Fitting a nanobody to the strands of an FxLYD domain

How does a binder grip a surface made largely of small side chains? This site on an FxLYD domain-containing protein from Streptomycetaceae lies mostly on beta strands rich in alanine, threonine, valine and serine, with charged residues among them. A nanobody has to cover the nonpolar patches without leaving buried polar groups short of hydrogen bonds. Every structure and change in binding described here is predicted, not measured.

The target sequence is: MTAGAADSGGRIPVDVTATNHGSDTADFTVAVDFQDASGNLLDATVASVDQVGAGQSKTVTVHSNRSLSGTVSVQVASALRH

The starting nanobody is: QVQLVESGGGSVQAGGSLRLSCAASGSLSSFLIIGWFRQAPGKEREGVAALYIILDYVYYADSVKGRFTVSLDNAKNTVYLQMNSLKPEDTALYYCAAVNKEDYHPGRPGNPWYWGQGTQVTVSA

Predicted complex (target, then binder):
């Protein structure tokens, strides 16, 4: 997962990659947290990575839902394969 | 559109408890994320607790873990924040906030948060 520089609206883009280790095509729902240096949640979003074939990886770009400044850490909080 | 109405704010002494309510205009299953943010004067709005509905996962800020609990009443379309052992540093305007499933579109910049008007919580030393 890779965070980029803030866009023109001050929102942070994040590349989320899901890898399907299963035998069937799957959809992935990924909870993404944006935290400050103290671990406080600044923003949260969900990335949907759909139609990932068996053994394949797929990347989507999502953005923070708020304008954020300062040091921002981006993390996967949880993920669901379905 | 999504409407969120907070209630339950007020003033308490340190060590006290409050329960905030957030009544949603529709089913809670229509959300990707619903939770509570707070903003103290001069600070950025920060997430206190967030429930990722489809993942059945709850985030809590480290500063509130063990003291605050999120719960749901699906029949009333209501999310609660039980706040125990309150401290003066918990003083803030508390917002209910949600991301709607129907507004989510992969690949576009950001997804809209729907925000309530906020309910004030004041904790006296």
């Amino acid at each position: 997962m890779t965070a980029g520089a803030a866009d023109s609206g001050g929102r942070i883009p994040v590349d989320v990659t899901a890898t399907n280790h299963g035998s069937d095509t799957a959809d992935f729902t990924v909870a993404v947290d944006f935290q400050d240096a103290s671990g406080n949640l600044l923003d949260a979003t969900v990335a949907s990575v759909d139609q990932v074939g068996a053994g394949q990886s797929k990347t989507v770009t999502v953005h923070s839902n708020r304008s954020l400044s300062g040091t921002v850490s981006v993390q996967v909080a949880s993920a669901l394969r379905h | 559109q999504v409407q969120l109405v907070e209630s339950g704010g007020g003033s308490v002494q340190a060590g006290g408890s409050l329960r905030l309510s957030c009544a949603a205009s529709g089913s809670l299953s229509s959300f990707l994320i619903i939770g509570w943010f707070r903003q103290a004067p001069g600070k950025e709005r920060e997430g206190v607790a967030a429930l990722y509905i489809i993942l059945d996962y709850v985030y809590y800020a480290d500063s509130v873990k063990g003291r605050f609990t999120v719960s749901l009443d699906n029949a009333k379309n209501t999310v609660y924040l039980q706040m125990n052992s309150l401290k003066p540093e918990d003083t803030a305007l508390y917002y209910c906030a949600a991301v709607n499933k129907e507004d989510y579109h992969p690949g576009r910049p950001g997804n809209p948060w729907y925000w309530g008007q906020g309910t004030q919580v004041t904790v006296s030393a």

Numbering runs sequentially along each chain, without an antibody scheme. Mutations are always in the nanobody, and each variant is compared with the baseline, the best design so far.

Y57W/G110D changes CDR2's Tyr57, which rests on target Ala77 and Ser78, and CDR3's Gly110, which grazes target Arg11 and His63 through Asn65. The variant is predicted to bind worse, with no reliable pose. Either the larger ring or the new charge could be responsible.

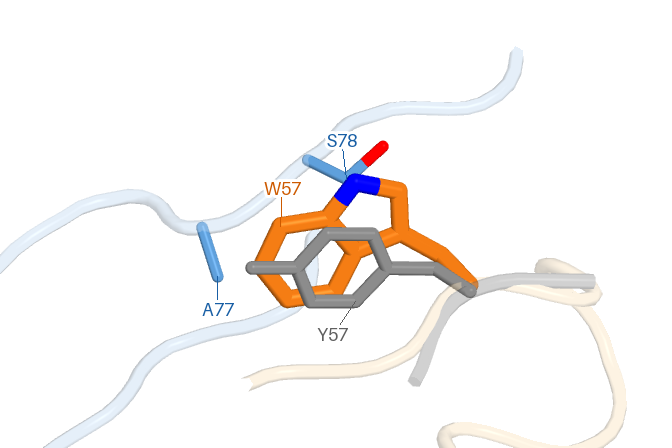
Y57W near Ala77 and Ser78, with the old side chain gray, the new one orange and target residues blue. Here and below, any dashes link polar atoms that lie close in one sampled model; the discussion ignores those that don't recur across predictions.

Y52V shrinks a CDR2 tyrosine that covers target Ala31, Ala44 and Val46 and hydrogen-bonds to Asp33. The modelled interface deteriorates, leaving no dependable pose. Valine probably lacks the reach to span these small side chains, and it has no hydroxyl for the aspartate.

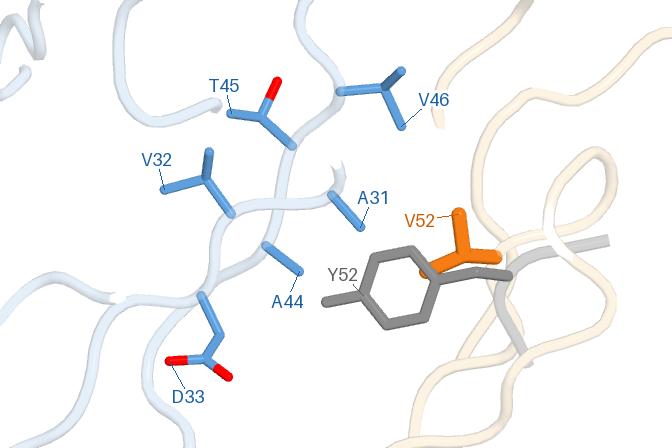
Y52V with target Ala31, Asp33, Ala44 and Val46.

Y104I replaces a CDR3 tyrosine that only brushes target Val46, Ser48 and Val62. Predicted binding is about the same. Isoleucine makes similarly faint contact with target Thr45 and Val46, suggesting that this position contributes little here. Tyr104 stays.

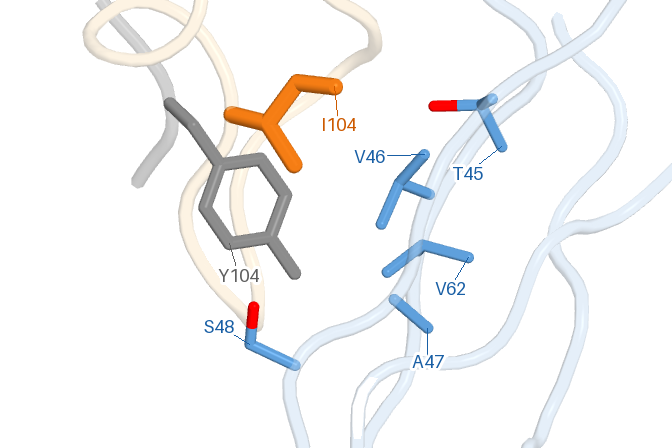
Y104I near target Thr45, Val46, Ser48 and Val62.

W113S removes a CDR3 tryptophan that hydrogen-bonds to target Asp43 and lies against Ala44 and Asn65. This is predicted to weaken binding, and the nanobody's placement becomes uncertain. Serine is likely too short to replace either the indole's broad face or its NH donor.

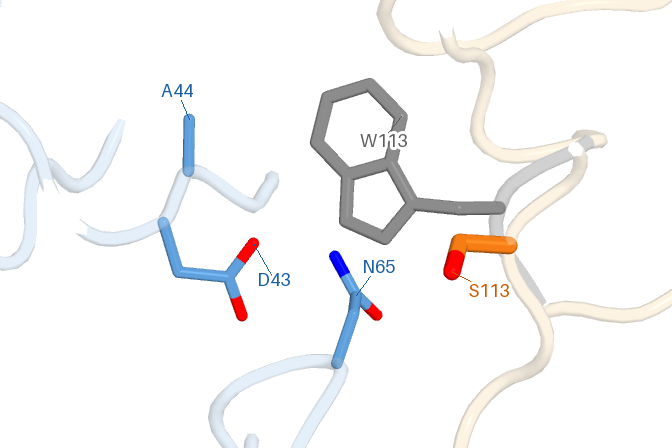
W113S with target Asp43, Ala44 and Asn65.

I54Y/Y59L alters CDR2 at Ile54, which touches target Thr29, and at Tyr59, which leans on target Leu41 and hydrogen-bonds to the backbone of Gly39 and Leu41. The pair comes out behind in the prediction, without a trustworthy pose. Added bulk at 54 or the missing hydroxyl at 59 might explain it.

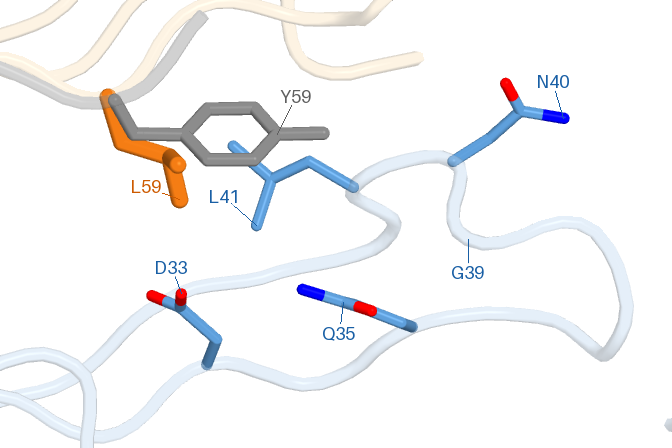
Y59L with target Asp33, Gln35, Gly39 and Leu41.

L55I/G107L changes CDR2's Leu55, nestled among target Thr29, Ala31, Ser78, Ala79 and Leu80, and CDR3's Gly107, which has no lasting target contact. The variant is predicted to bind worse and finds no settled pose. Replacing glycine may restrict the loop's shape, though the two effects cannot be separated.

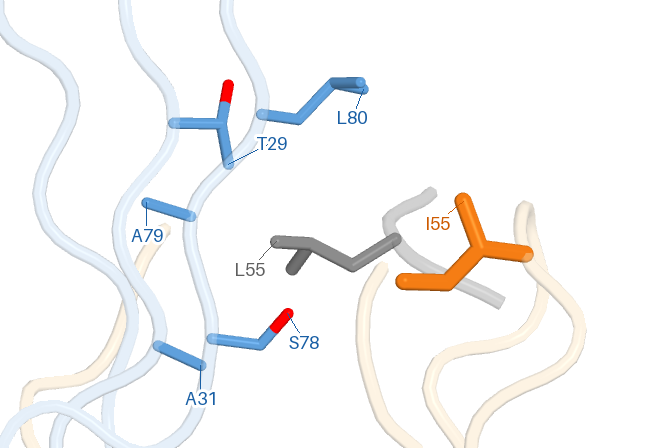
L55I laid onto the baseline pose, near target Thr29, Ala31 and Ser78 through Leu80.

R108E reverses the charge of a CDR3 residue that skims target His63. The prediction hardly moves. Glutamate comes near target Arg11 but only brushes it, so the opposite charges apparently gain little. Arg108 is retained.

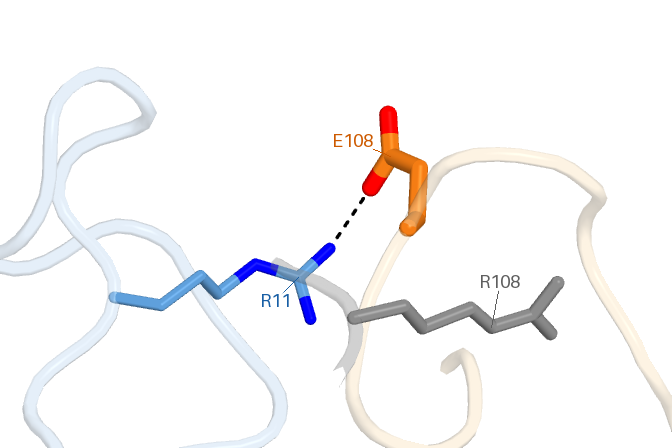
R108E near target Arg11, with the old binder laid onto the new pose.

A50S/N111L involves CDR2's Ala50, in faint contact with target Leu41, and CDR3's Asn111, which has a backbone hydrogen bond with target Asn65. The modelled interface deteriorates. With no reliable pose, the contacts cannot say which mutation is responsible.

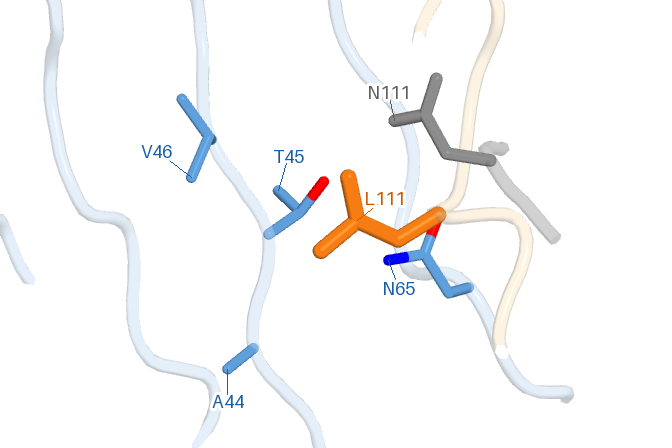
N111L laid onto the baseline pose, near target Ala44, Thr45, Val46 and Asn65.

N111L alone changes the same asparagine, the partner of target Asn65. It is predicted to strengthen binding and becomes the baseline. Leucine keeps the backbone hydrogen bond and adds side-chain packing against Asn65, a plausible source of the gain. Elsewhere, nanobody Tyr52 gains a bond to the backbone of target Val32, while Tyr59 loses its bond to target Leu41, meets Asp33 and bonds to Gln35. A50S now looks like the liability in the previous pair.

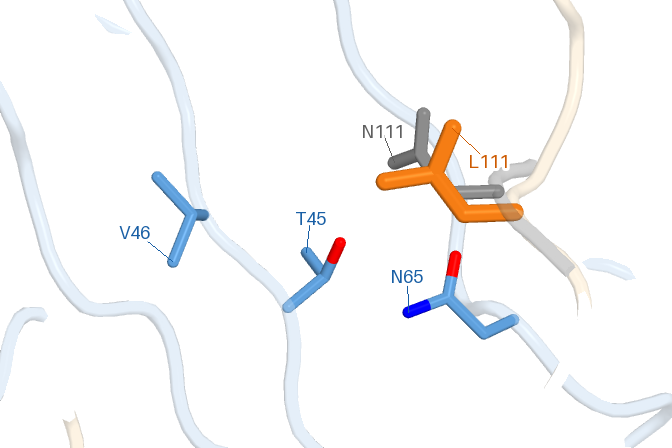
N111L with target Thr45, Val46 and Asn65.

I54R/Y59S replaces Ile54, beside target Thr29, and Tyr59, now against target Asp33, Gln35 and Leu41. The variant comes out far ahead in the prediction, and both mutations carry forward. Arg54 lies against target His82 and hydrogen-bonds to it, while Ser59 bonds to target Asp33. Nanobody Arg45 and Arg108 also gain backbone hydrogen bonds with target Arg66 and His63, respectively. The long arginine and compact serine may let the whole nanobody seat better, but this pair does not divide the credit.

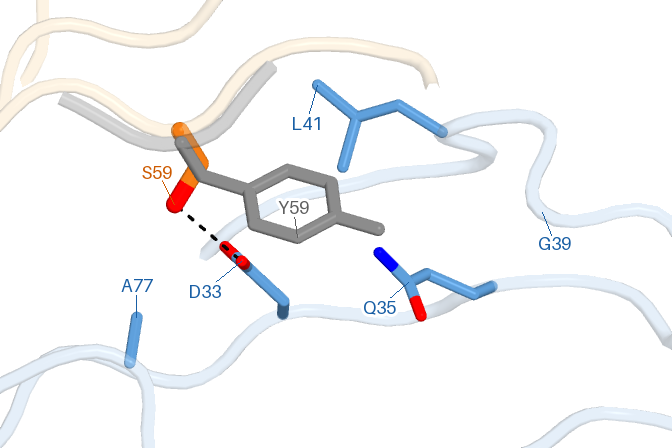
Y59S with target Asp33, Gln35, Gly39 and Leu41.

F31L/V99I changes CDR1's Phe31, which makes no consistent target contact, and CDR3's Val99, just within reach of target Asn65. The modelled interface improves, making this the new baseline. Ile99 now packs against Asn65, perhaps because its extra carbon fills a small gap. Leu31 remains out of steady contact, though an indirect contribution is possible.

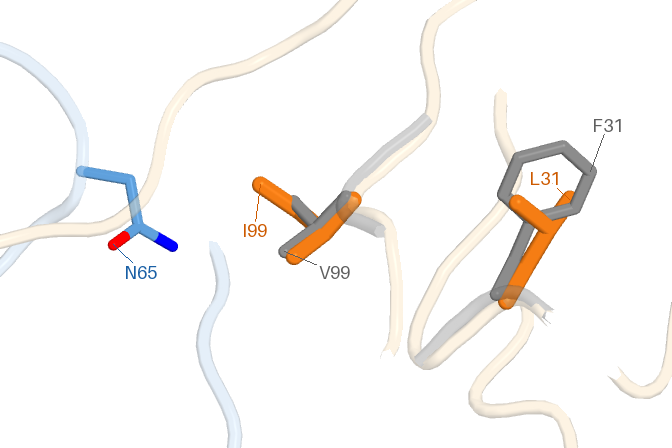
V99I and F31L, shown with target Asn65.

L32A/L111N trims CDR1's Leu32, which sits on target Val46, and reverts Leu111, which packs against target Asn65. The result is predicted to bind worse. Ala32 loses steady contact, and Asn111 keeps only the backbone bond. Nanobody Trp113 also leaves target Ala44, and Tyr104 loses the packing and hydrogen bond it has by now formed with target Ser48. Both leucines may help hold the loops against the strands, although only Leu111 has been tested alone.

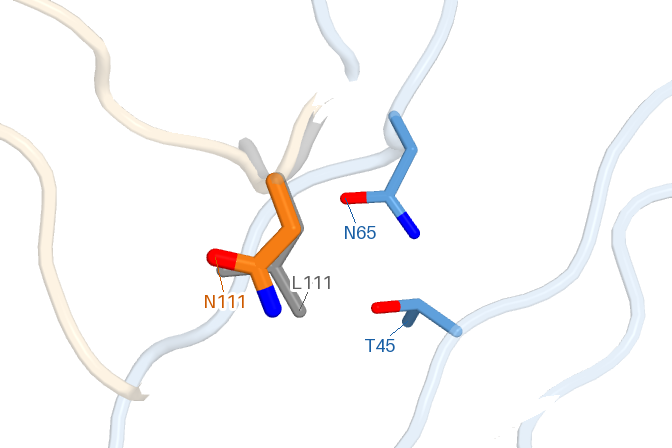
L111N with target Thr45 and Asn65.

S59Y puts tyrosine back in place of the serine bonded to target Asp33. It comes out far behind in the prediction. Tyr59 recovers its original contacts with target Gly39 and Leu41, but the Asp33 bond goes. So do nanobody Phe37's packing on target Arg66, Arg54's packing on His82 and Tyr52's bond to Val32. The ring probably pushes the nanobody out of its better seating, and this single reversal shows that Ser59 matters to the baseline.

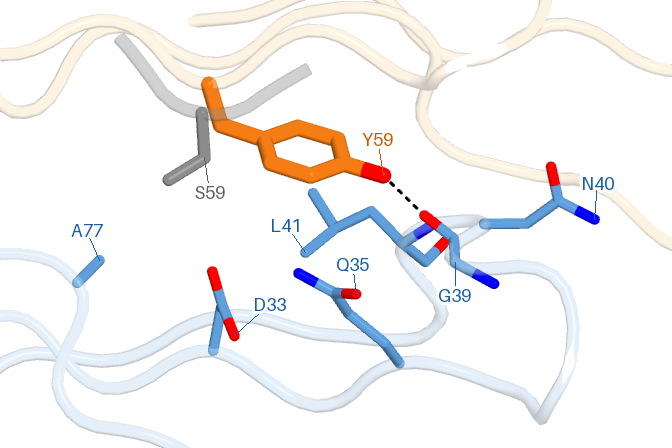
S59Y with target Asp33, Gly39, Asn40 and Leu41.

L32V/Y52R changes two residues that share target Val46, with Tyr52 also covering Ala31 and Ala44 and bonding to Val32 and Asp33. The variant is predicted to bind far worse, and no convincing pose emerges. Arginine could in principle pair with Asp33, but it would put a charge over a nonpolar patch. That reading fits the earlier loss with Y52V, though the shorter Val32 on the nanobody may contribute too.

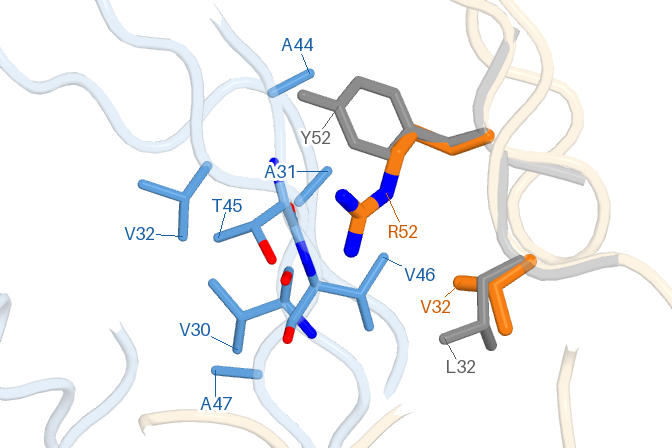
Y52R and L32V laid onto the baseline pose, near target Ala31, Val32, Ala44 and Val46.

L55I/P109I changes Leu55, in its patch around target Ala31 and Ala79, and CDR3's Pro109, which rests on target His63. Predicted binding is essentially unchanged, so neither is kept. Ile55 preserves the old contacts and adds target Val30, while Ile109 still meets His63. Similar nonpolar side chains seem acceptable at both positions, which casts suspicion on G107L in the earlier pairing, albeit on a different baseline.

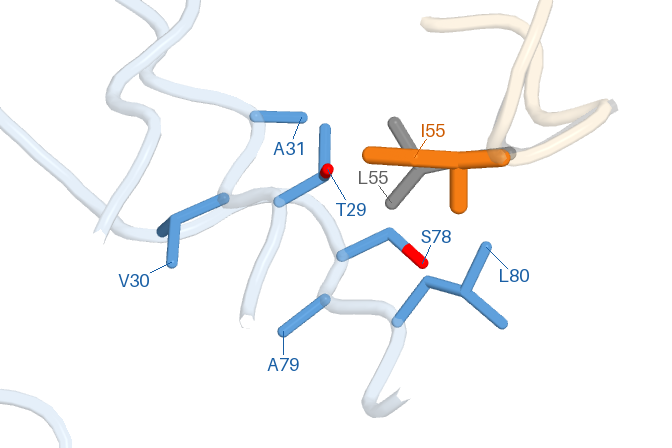
L55I with target Thr29 through Ala31 and Ser78 through Leu80.

R54H/I99W replaces Arg54, bonded to target His82, and Ile99, packed against target Asn65. The modelled interface deteriorates sharply. His54 loses His82 and merely grazes target Leu80. Trp99 still touches Asn65, but nanobody Leu111 loses both its packing and its hydrogen bond there. Histidine may be too short and tryptophan too bulky, and their shares of the loss are unknown.

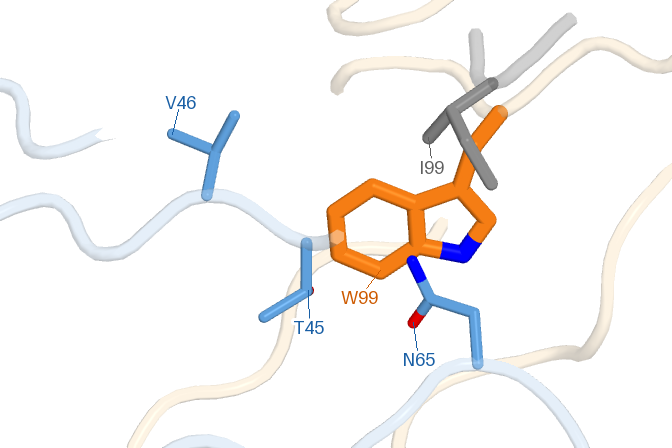
I99W with target Thr45, Val46 and Asn65.

The best design overall carries F31L/I54R/Y59S/V99I/N111L. It is predicted to bind far better than the start, with a confidently modelled interface.

Its sequence is: QVQLVESGGGSVQAGGSLRLSCAASGSLSSLLIIGWFRQAPGKEREGVAALYIRLDYVSYADSVKGRFTVSLDNAKNTVYLQMNSLKPEDTALYYCAAINKEDYHPGRPGLPWYWGQGTQVTVSA

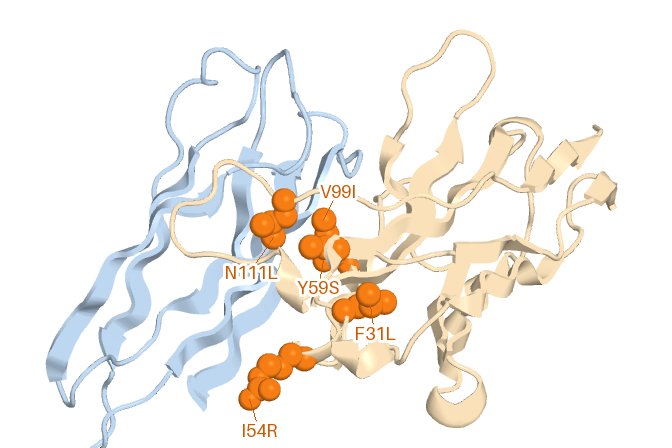
The whole final complex, with the target pale blue, the nanobody pale orange and side chains that differ from the start as orange spheres.

The predictions favor a binder that covers this target's small side chains with nonpolar surface and supplies hydrogen-bond donors to its aspartates. Nanobody Tyr52 does both over target Ala31, Ala44, Val46 and Asp33, and Trp113 does both at target Ala44 and Asp43. Around them, Leu32 and Ile33 cover the strand bearing target Val46, leucine or isoleucine at 55 fills the patch by Ala79, and Tyr57 rests on Ala77 and Ser78.

Position 59 favors a small polar side chain, with serine serving target Asp33. Target Asn65 is best flanked by medium aliphatic residues, Leu111 and probably Ile99. A long donor at 54, arginine, reaches target His82, though its effect is never isolated. The clearest things to avoid are shrinking Tyr52 or Trp113 and restoring tyrosine at 59. Paired mutations also argue, less firmly, against charge at 52, a shorter side chain at 32, rings at 54, tryptophan at 99, serine at 50 and leucine at 107.